Side-chain swaps in a minibinder against ribosomal protein bS6

The target is small ribosomal subunit protein bS6 from a Deltaproteobacteria bacterium.

Target sequence: MPREYETTFIVQPEISDEGAKAILARLDGVLDTAGATRLMCEDHGKRKLAFEIKKFHKGHYYTLMYLDKGKVVPELERSLRLDESILRFLTVQAAEDVADVEARKAAAAQAEVEQAKRAAERAAREAEEAEARREAEESGRGLTGDDDDFGGEERDEYSPRDDRARFGPPLDDDEEEGA

Starting binder sequence: SEEEAEEKYEEFMEYLRENASEEILEKVERLSEEEIKRLLARITDTPDEGDYDEIAEILADIILIRASQ

The two are predicted to dock like this:
């Protein structure tokens, strides 16, 4: 019976979305080559680090969940260790014996669909809030809308979605972002 | 084992008391001791097996991620 593992890894925060997708695809390839079963990958977003790593104060956190008989973990961790974009990683054994692999795969697939649904809902809400703020600024601020250098490339890359801090009244704005 | 899990938990918490900011320590202390012990018991052979400090630091981040979910 296979074991279930969770490998959490931190991607340095300046890596583009396309770069992060390439990293995930490479890890999926390692699993596939070893005959391991990929379950899902949780995207926890960009977060402040509890302890600074290599002068970064933030990182983009992922947790890859998979089933295997233990052979893949050294190969997966070797791939992570060789990638300079990965600040740190840790693998934990989530379950020692997975008796019903198909049930576990079905549960993970459902959870990954739910994750994608929540991410789409947050993105839609953020787009609506950004549009409403832009309209409020344009319609109410004829005198102040003319010098917007700070609004050019805004702070969106800082934390596209941390999972919940942005619900409720739109505070930010801006939260800046800074970078 | 239960005794091993308790020992790892105490080592982890001692590291945080000595090294983490007050804000981080407070957040970790709000979490269930049982949840922390479950994570510690599940750690496999790590890539930095000779450096407990690095393991404790990333584990603190993992714990805080789980708390925010």
């Amino acid at each position: 019976m296979p074991r279930e593992y969770e490998t959490t890894f931190i991607v340095q925060p300046e890596i583009s979305d396309e770069g992060a997708k390439a990293i995930l695809a490479r890890l999926d390839g390692v699993l596939d080559t070893a005959g391991a079963t990929r379950l899902m990958c949780e995207d926890h977003g960009k977060r402040k680090l509890a302890f600074e790593i290599k002068k970064f104060h933030k990182g983009h956190y992922y947790t890859l969940m998979y089933l295997d008989k233990g052979k893949v973990v050294p190969e997966l961790e070797r791939s992570l260790r060789l990638d300079e974009s990965i600040l740190r990683f840790l693998t934990v054994q989530a379950a020692e014996d997975v008796a019903d692999v198909e049930a576990r795969k079905a549960a993970a697939a459902q959870a990954e669909v739910e994750q994608a649904k929540r991410a789409a809902e947050r993105a839609a809400r953020e787009a609506e809030e950004a549009e409403a703020r832009r309209e409020a600024e344009e319609s109410g601020r004829g005198l102040t809308g003319d010098d917007d250098d700070f609004g050019g490339e805004e702070r969106d890359e800082y934390s596209p979605r941390d999972d919940r801090a942005r619900f409720g009244p739109p505070l930010d704005d801006d939260e800046e972002e800074g970078a | 084992s239960e005794e091993e899990a308790e020992e790892k938990y105490e080592e982890f918490m001692e590291y945080l008391r000595e090294n983490a900011s007050e804000e981080i320590l407070e957040k970790v202390e709000r979490l269930s001791e049982e949840e922390i012990k479950r994570l510690l018991a599940r750690i496999t052979d790590t890539p930095d097996e000779g450096d407990y400090d690095e393991i404790a630091e990333i584990l603190a981040d993992i714990i805080l991620i789980r708390a925010s979910q």

All structures and binding outcomes here are computed, with each design judged by how its predicted complex scores rather than by measurement.

1. What does Arg42→Gln, in the binder's third helix, do to the starting design? Prediction: Affinity increases, and this mutant becomes the current lead. Like arginine, glutamine rests against the target's Val92 and Gln93 and shares a backbone-to-backbone hydrogen bond with Gln93. These contacts evidently need no positive charge, but since they stay the same, they do not explain the gain.

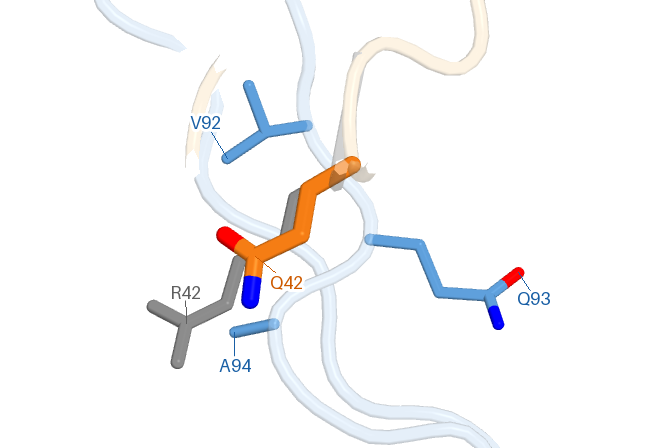
Arg42→Gln beside the target's Val92, Gln93 and Ala94, with the old side chain gray, the new one orange and target residues blue. The close-ups each come from a single predicted structure, whose polar contacts are dashed; the description keeps to bonds found in a majority of the models.

2. How does the current lead respond to Ile65→Val in its fourth helix? Prediction: The modelled interface deteriorates, so Ile65 stays. Isoleucine lies against the target's His44, Arg47 and Tyr61, whereas valine, one carbon smaller, misses Arg47. Packing also disappears between binder Glu54 and target Arg88, and between binder Ile58 and target Ile10. Valine may be too short to span this patch.

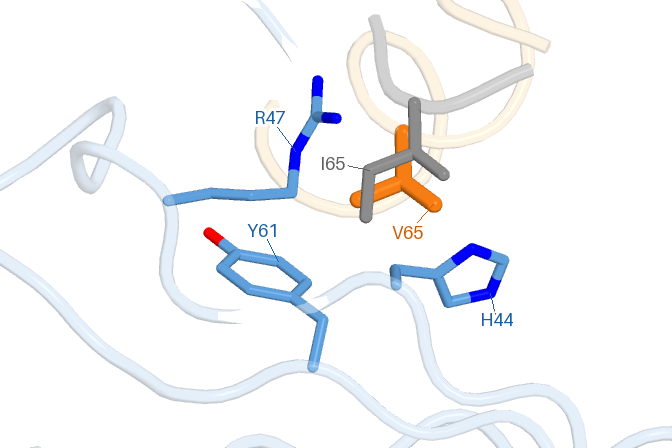
Ile65→Val with the target's His44, Arg47 and Tyr61.

3. What follows from Tyr15→Val in the binder's first helix? Prediction: Binding is reduced, and the swap is dropped. Tyrosine packs against the target's Phe51, while valine makes no lasting target contact. Binder Ile58 picks up target Thr8, but binder Glu54 loses its backbone hydrogen bond to target Arg88, and binder Glu57 stops packing against that arginine. The large tyrosine ring probably covers Phe51 in a way that a short, branched side chain cannot.

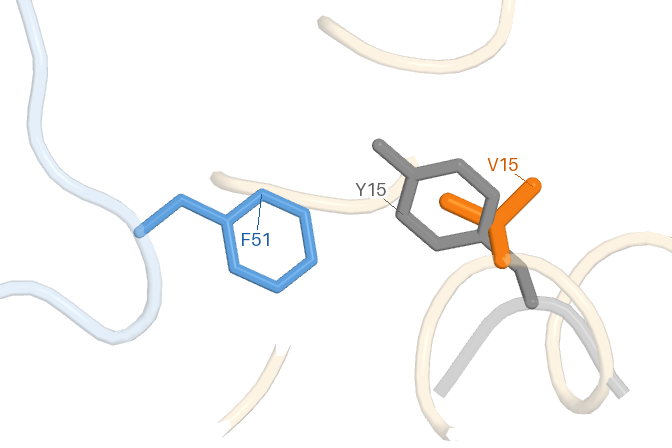
Tyr15→Val near the target's Phe51.

4. How does Ile43→Ser, in the loop after the binder's third helix, fare? Prediction: Affinity falls sharply, and the lead keeps Ile43. Isoleucine meets the target's Leu90 in a hydrophobic contact. The serine mutant cannot be placed on the target with confidence, so its contacts are unknown. A small polar side chain is plausibly a poor partner for that leucine.

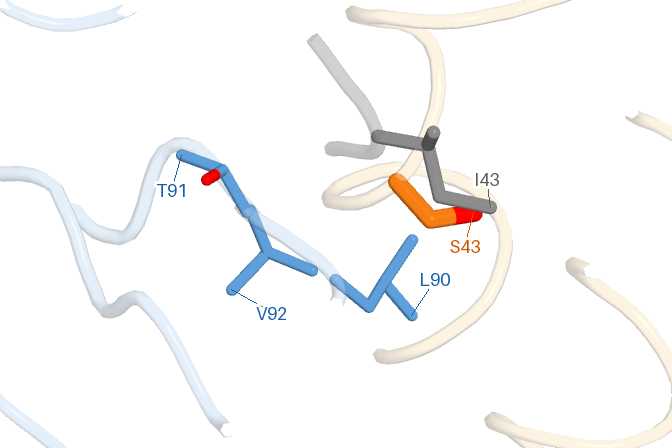
Ile43→Ser alongside the target's Leu90, Thr91 and Val92.

5. What is the effect of Ile24→Val in the binder's second helix? Prediction: Binding is essentially unchanged, and the current lead stands. Both side chains touch the target's Ala50. The same loss of one carbon that costs a contact at binder position 65 costs none here, which suggests that either branched hydrophobic residue is large enough.

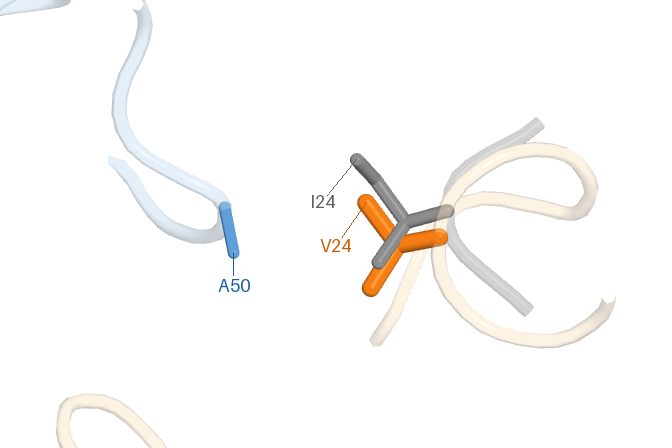
Ile24→Val next to the target's Ala50.

6. Where does Leu39→Ala, in the binder's third helix, leave the design? Prediction: The mutant is inferior by the score and is set aside. Leu39 has no steady contact with the target, yet with alanine the binding arrangement becomes uncertain. No direct contact accounts for this. Leucine may support the binder's own fold and so help position the nearby residues 42 to 44.

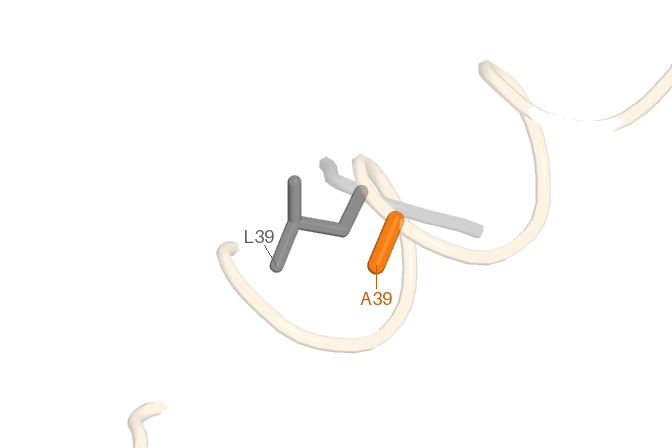
Leu39→Ala, with the mutant laid onto the earlier design's pose and no target residue near enough to draw.

7. What happens when the binder takes Lys27→Glu + Glu49→Asp + Ile65→Leu? Prediction: Affinity decreases, and the combination is not kept. Binder positions 27, in the second helix, and 49, in a loop, have no persistent target contact before or after. Leu65 reaches the target's His44, Arg47 and Tyr61, just as isoleucine does. Elsewhere, binder Glu54 stops packing on target Arg88 and binder Ile58 on target Ile10. The decline cannot be assigned to any one swap.

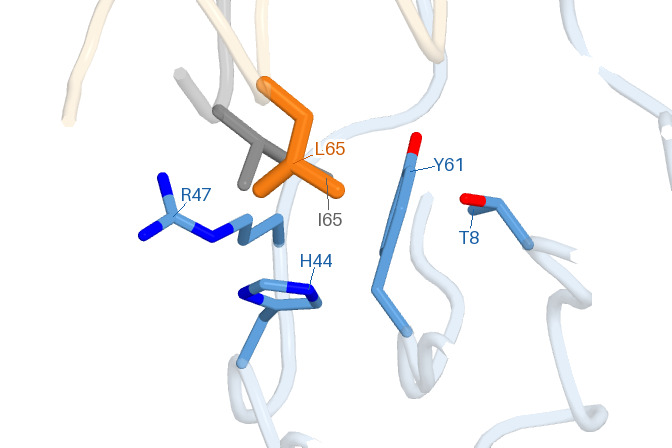
Ile65→Leu among the target's Thr8, His44, Arg47 and Tyr61.

8. How does the binder fare with Ala20→Val + Gln42→Met + Ser68→Gln? Prediction: The modelled interface deteriorates severely, leaving the lead as it is. In the lead, Ala20 sits in a loop against the target's Phe51, Gln42 lies along target Val92 and Gln93, and Ser68 in the fourth helix hydrogen-bonds to target Arg47. No reliable placement emerges for the mutant. Larger side chains at 20 or 68 could crowd their partners, but neither is tested apart from the methionine.

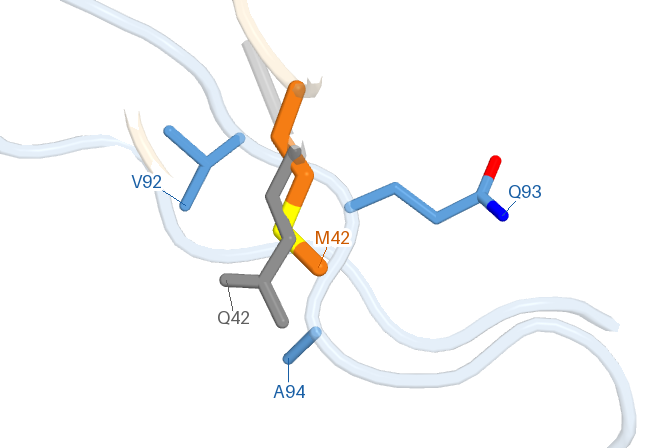
Gln42→Met beside the target's Val92, Gln93 and Ala94.

9. What comes of Lys27→Glu + Leu59→Val + Ile65→Leu in the binder? Prediction: Affinity rises greatly, and all three swaps enter the current lead. Glu27 makes no steady target contact, and Leu65 preserves the packing on target His44, Arg47 and Tyr61. In the fourth helix, Val59 only grazes target Leu90, against which leucine packed. Binder Asp61 gains packing on target Ile10 and a salt bridge to target Arg88. Meanwhile, binder Glu54 loses its packing and backbone hydrogen bond with Arg88, and binder Gln42 no longer packs on target Gln93.

A smaller residue at 59 may let the helix settle so that Asp61 can pair with the arginine. However, this mutant differs from mutant 7 both in having Val59 and in retaining Glu49, so valine cannot take sole credit.

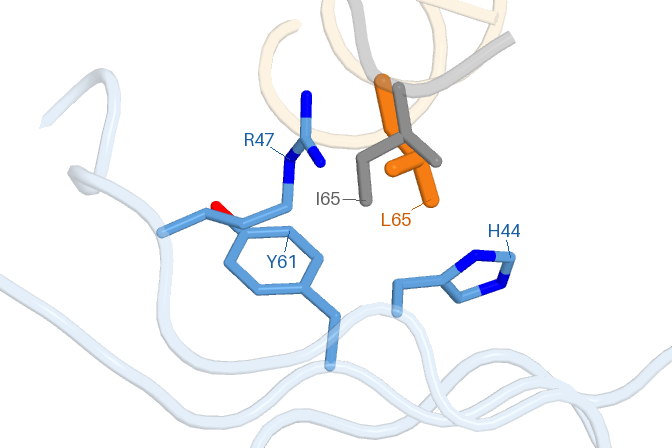
Ile65→Leu with the target's His44, Arg47 and Tyr61.

10. How does this lead respond to Ile43→Ala + Thr44→Val + Leu65→Arg? Prediction: Binding is strongly reduced, and none of the swaps is carried forward. The mutant's position on the target is uncertain. In the lead, Ile43 contacts target Leu90, and Leu65 contacts target His44, Arg47 and Tyr61. The binder's loop residue Thr44 packs against target Tyr5, Thr91, Val92 and Gln93, and hydrogen-bonds to the Thr91 backbone through both its backbone and its side chain. Valine lacks threonine's hydroxyl, alanine offers less hydrophobic surface, and arginine brings a positive charge near target Arg47. Any of these could contribute.

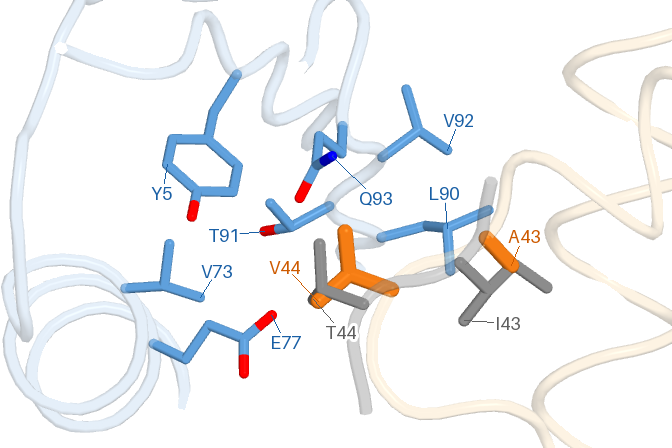
Thr44→Val and Ile43→Ala near target residues including Tyr5, Leu90, Thr91, Val92 and Gln93.

11. What is the result of Tyr15→Asn + Ile58→Trp + Ile62→Thr in the binder? Prediction: By the score this mutant is far inferior, and the lead is retained. The lead's Tyr15 covers target Phe51. From its fourth helix, Ile58 meets target Ile10, Arg88 and Leu90, while Ile62 meets target Thr8 and Leu90. The mutant yields no trustworthy complex. Tryptophan may be too bulky, and asparagine and threonine too polar, for these largely hydrophobic sites, though their effects cannot be separated.

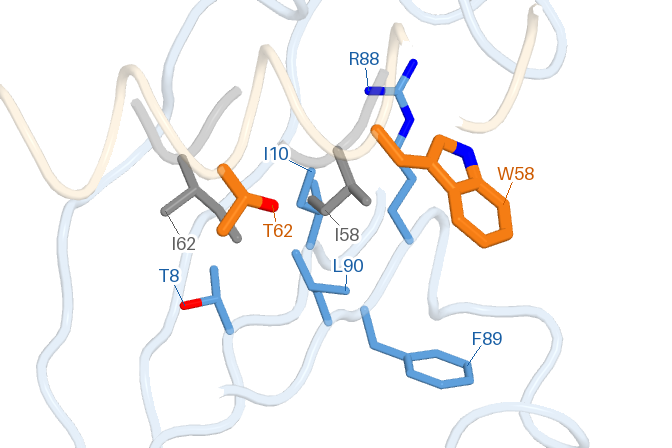
Ile58→Trp and Ile62→Thr facing the target's Thr8, Ile10, Arg88, Phe89 and Leu90.

12. What does Ile62→Val do on its own in the binder's fourth helix? Prediction: The modelled interface improves, making this mutant the current lead. Valine keeps isoleucine's contacts with the target's Thr8 and Leu90. The binder shifts on the target, and its Ile58 now also packs against target Phe89. Removing one carbon while staying hydrophobic may allow the helix to fit the target's strands more snugly.

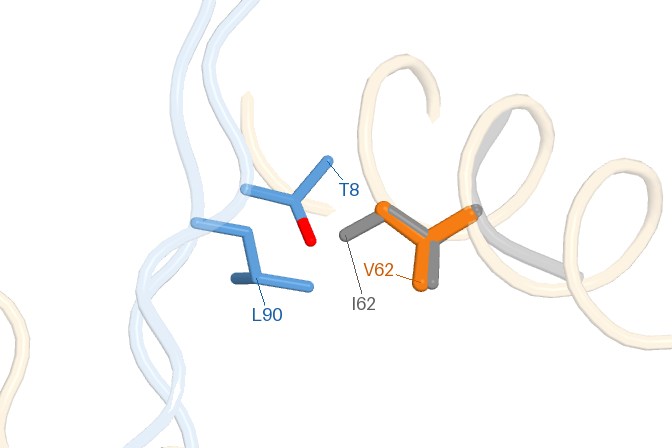
Ile62→Val by the target's Thr8 and Leu90, with the old binder laid onto the new pose.

13. What does the binder swap Ile43→Ser do in this background? Prediction: Affinity decreases steeply, so isoleucine remains. Serine still touches the target's Leu90, but the binder moves. Its Gln42 and Thr44 lose their backbone-to-backbone hydrogen bonds with target Gln93 and Thr91, respectively, and Thr44 leaves target Tyr5. A new hydrogen bond from Gln42 to the Gln93 backbone and packing of binder Val59 on Leu90 apparently do not compensate. Together with mutant 4, this suggests that isoleucine's hydrophobic bulk holds its neighbours in line with the target strand.

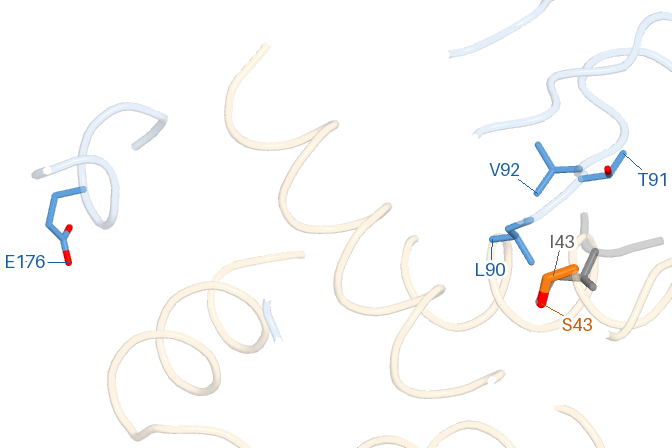
Ile43→Ser near target residues including Leu90, Thr91 and Val92.

14. How does Leu64→Ile in the binder's fourth helix compare with the current lead? Prediction: Binding is about the same, and Leu64 is kept. Either side chain only brushes the target's Arg47 and Ala50. The binder repositions, adding a backbone hydrogen bond between its Glu57 and target Arg88, and packing between its Val59 and target Leu90, with no clear benefit. This marginal position seems indifferent to which of the two isomers it holds.

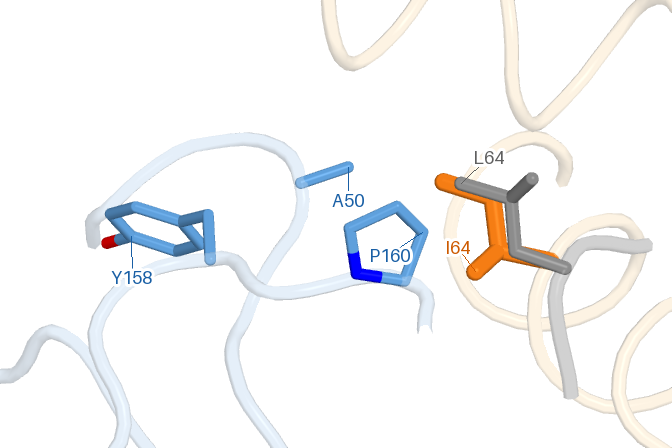
Leu64→Ile with the target's Ala50, Tyr158 and Pro160.

15. What about Leu65→Tyr, one position further along the binder? Prediction: Binding is greatly reduced, and the swap is discarded. In the current lead, Leu65 nestles against the target's His44 and Arg47. With tyrosine, the way the two proteins meet is left in doubt. Its long, rigid ring may not fit here. Given the result with valine in mutant 2, the site appears to prefer a medium-sized aliphatic side chain.

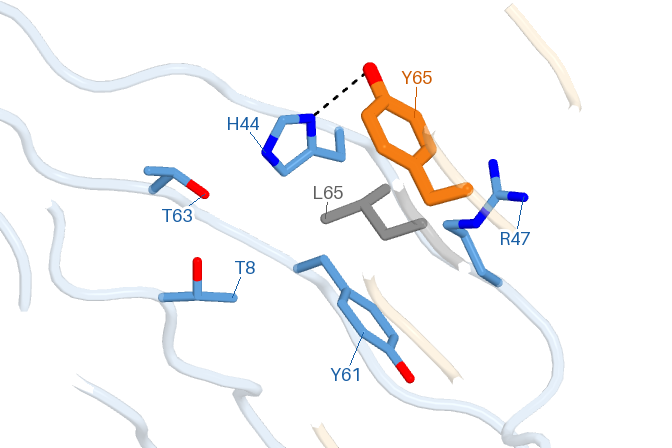
Leu65→Tyr amid the target's Thr8, His44, Arg47, Tyr61 and Thr63.

16. How does the binder handle Arg38→Tyr + Ala56→Leu + Glu57→Tyr? Prediction: The modelled interface deteriorates drastically, and the current lead stays. Its Arg38, in the third helix, and Ala56, in the fourth, have no stable target contacts. Its Glu57 packs against target Phe51 and Arg88 and forms a salt bridge with the latter. The mutant has no dependable placement. Neutral tyrosine cannot make that salt bridge, which is a plausible cause, although the other swaps might also disturb the binder's fold.

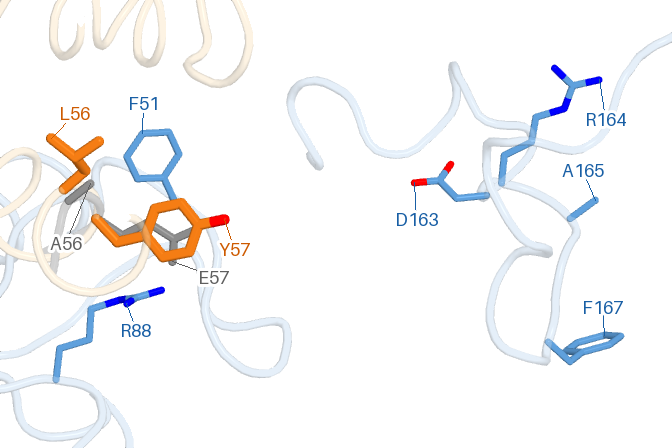
Glu57→Tyr and Ala56→Leu with target residues including Phe51 and Arg88.

17. What is the effect of Glu11→Val + Glu27→Ala + Arg66→Lys in the binder? Prediction: Affinity falls, so these swaps are left behind. Binder positions 11 and 27, in the first and second helices, lack steady target contacts in both designs. In the fourth helix, Lys66 maintains arginine's salt bridge with target Glu6. The binder nevertheless shifts, and its Ile58 loses contact with target Ile10. That lost hydrophobic packing may matter, but the contacts do not reveal which swap is responsible.

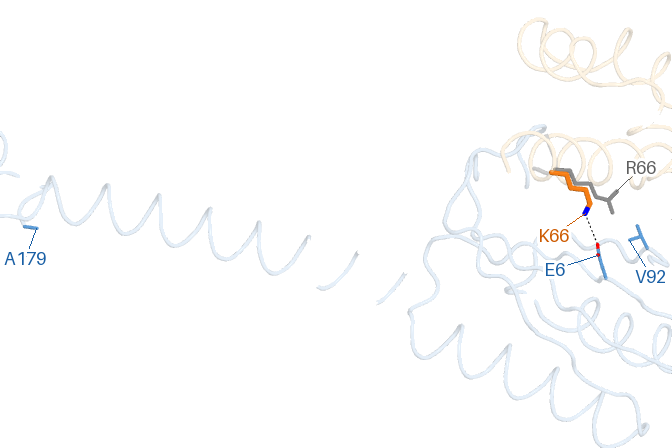
Arg66→Lys near the target's Glu6, Val92 and Ala179.

18. What does Gln69→Gly do at the binder's C-terminus? Prediction: Affinity drops substantially, and Gln69 is retained. Glutamine hydrogen-bonds to the target's His44, whereas glycine holds no lasting contact and the binder changes position. Having no side chain and a more flexible backbone, glycine probably removes a tether for the end of the fourth helix.

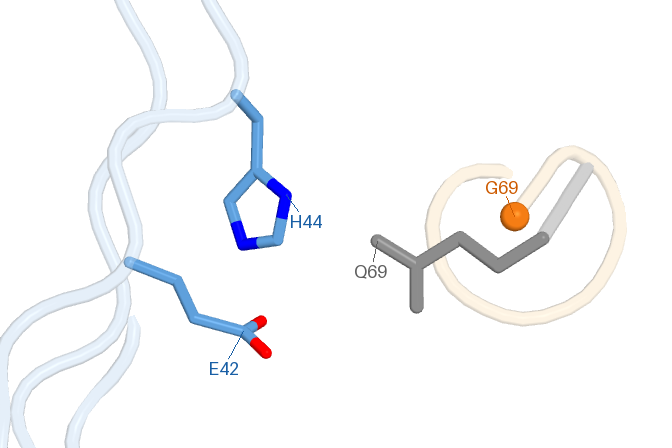
Gln69→Gly beside the target's Glu42 and His44.

The best design overall is mutant 12, which carries Lys27→Glu + Arg42→Gln + Leu59→Val + Ile62→Val + Ile65→Leu. It is far superior to the starting design by the score, and its interface is predicted with confidence.

Final binder sequence: SEEEAEEKYEEFMEYLRENASEEILEEVERLSEEEIKRLLAQITDTPDEGDYDEIAEIVADVILLRASQ

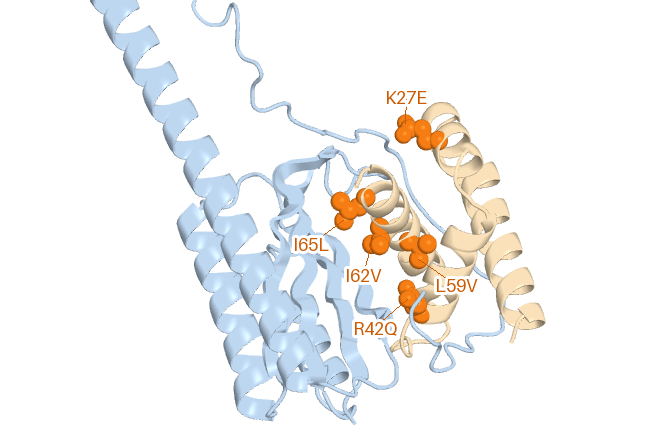
The whole final complex, with the target pale blue, the binder pale orange and side chains that differ from the start shown as orange spheres.

Against this target, the predictions favor a binder whose fourth helix lays modestly sized aliphatic side chains across the target's strands. Binder Ile58 covers target Ile10, Arg88, Phe89 and Leu90, Val62 meets target Thr8 and Leu90, and Leu65 meets target His44 and Arg47. Size matters position by position: valine is preferred to isoleucine at 62, but appears too small at 65, where tyrosine appears too large.

Along the target strand from Leu90 to Gln93, the predictions favor glutamine over arginine at binder position 42 and hydrophobic isoleucine at 43, with Thr44 supplying hydrogen bonds to target Thr91. The target's Phe51 is covered by binder Tyr15, Leu16 and Ala20, and a large ring seems useful at 15. Either isoleucine or valine at binder position 24 serves for target Ala50.

Polar partners complete the modelled interface. The binder's acidic Glu57 and Asp61 pair with target Arg88, and Asp61 also hydrogen-bonds to target Tyr61 and the Ala50 backbone. Binder Arg66 pairs with target Glu6, while Ser68 and Gln69 hydrogen-bond to target Arg47 and His44, respectively. Of these five binder positions, only 69 is tested alone.

The predictions argue against valine at binder position 15, serine at 43, valine or tyrosine at 65, and glycine at 69. They also disfavor trimming Leu39 to alanine, even though that residue has no steady contact with the target. Bulky aromatics at 57 and 58 deserve caution, but the evidence against them comes only from combined swaps.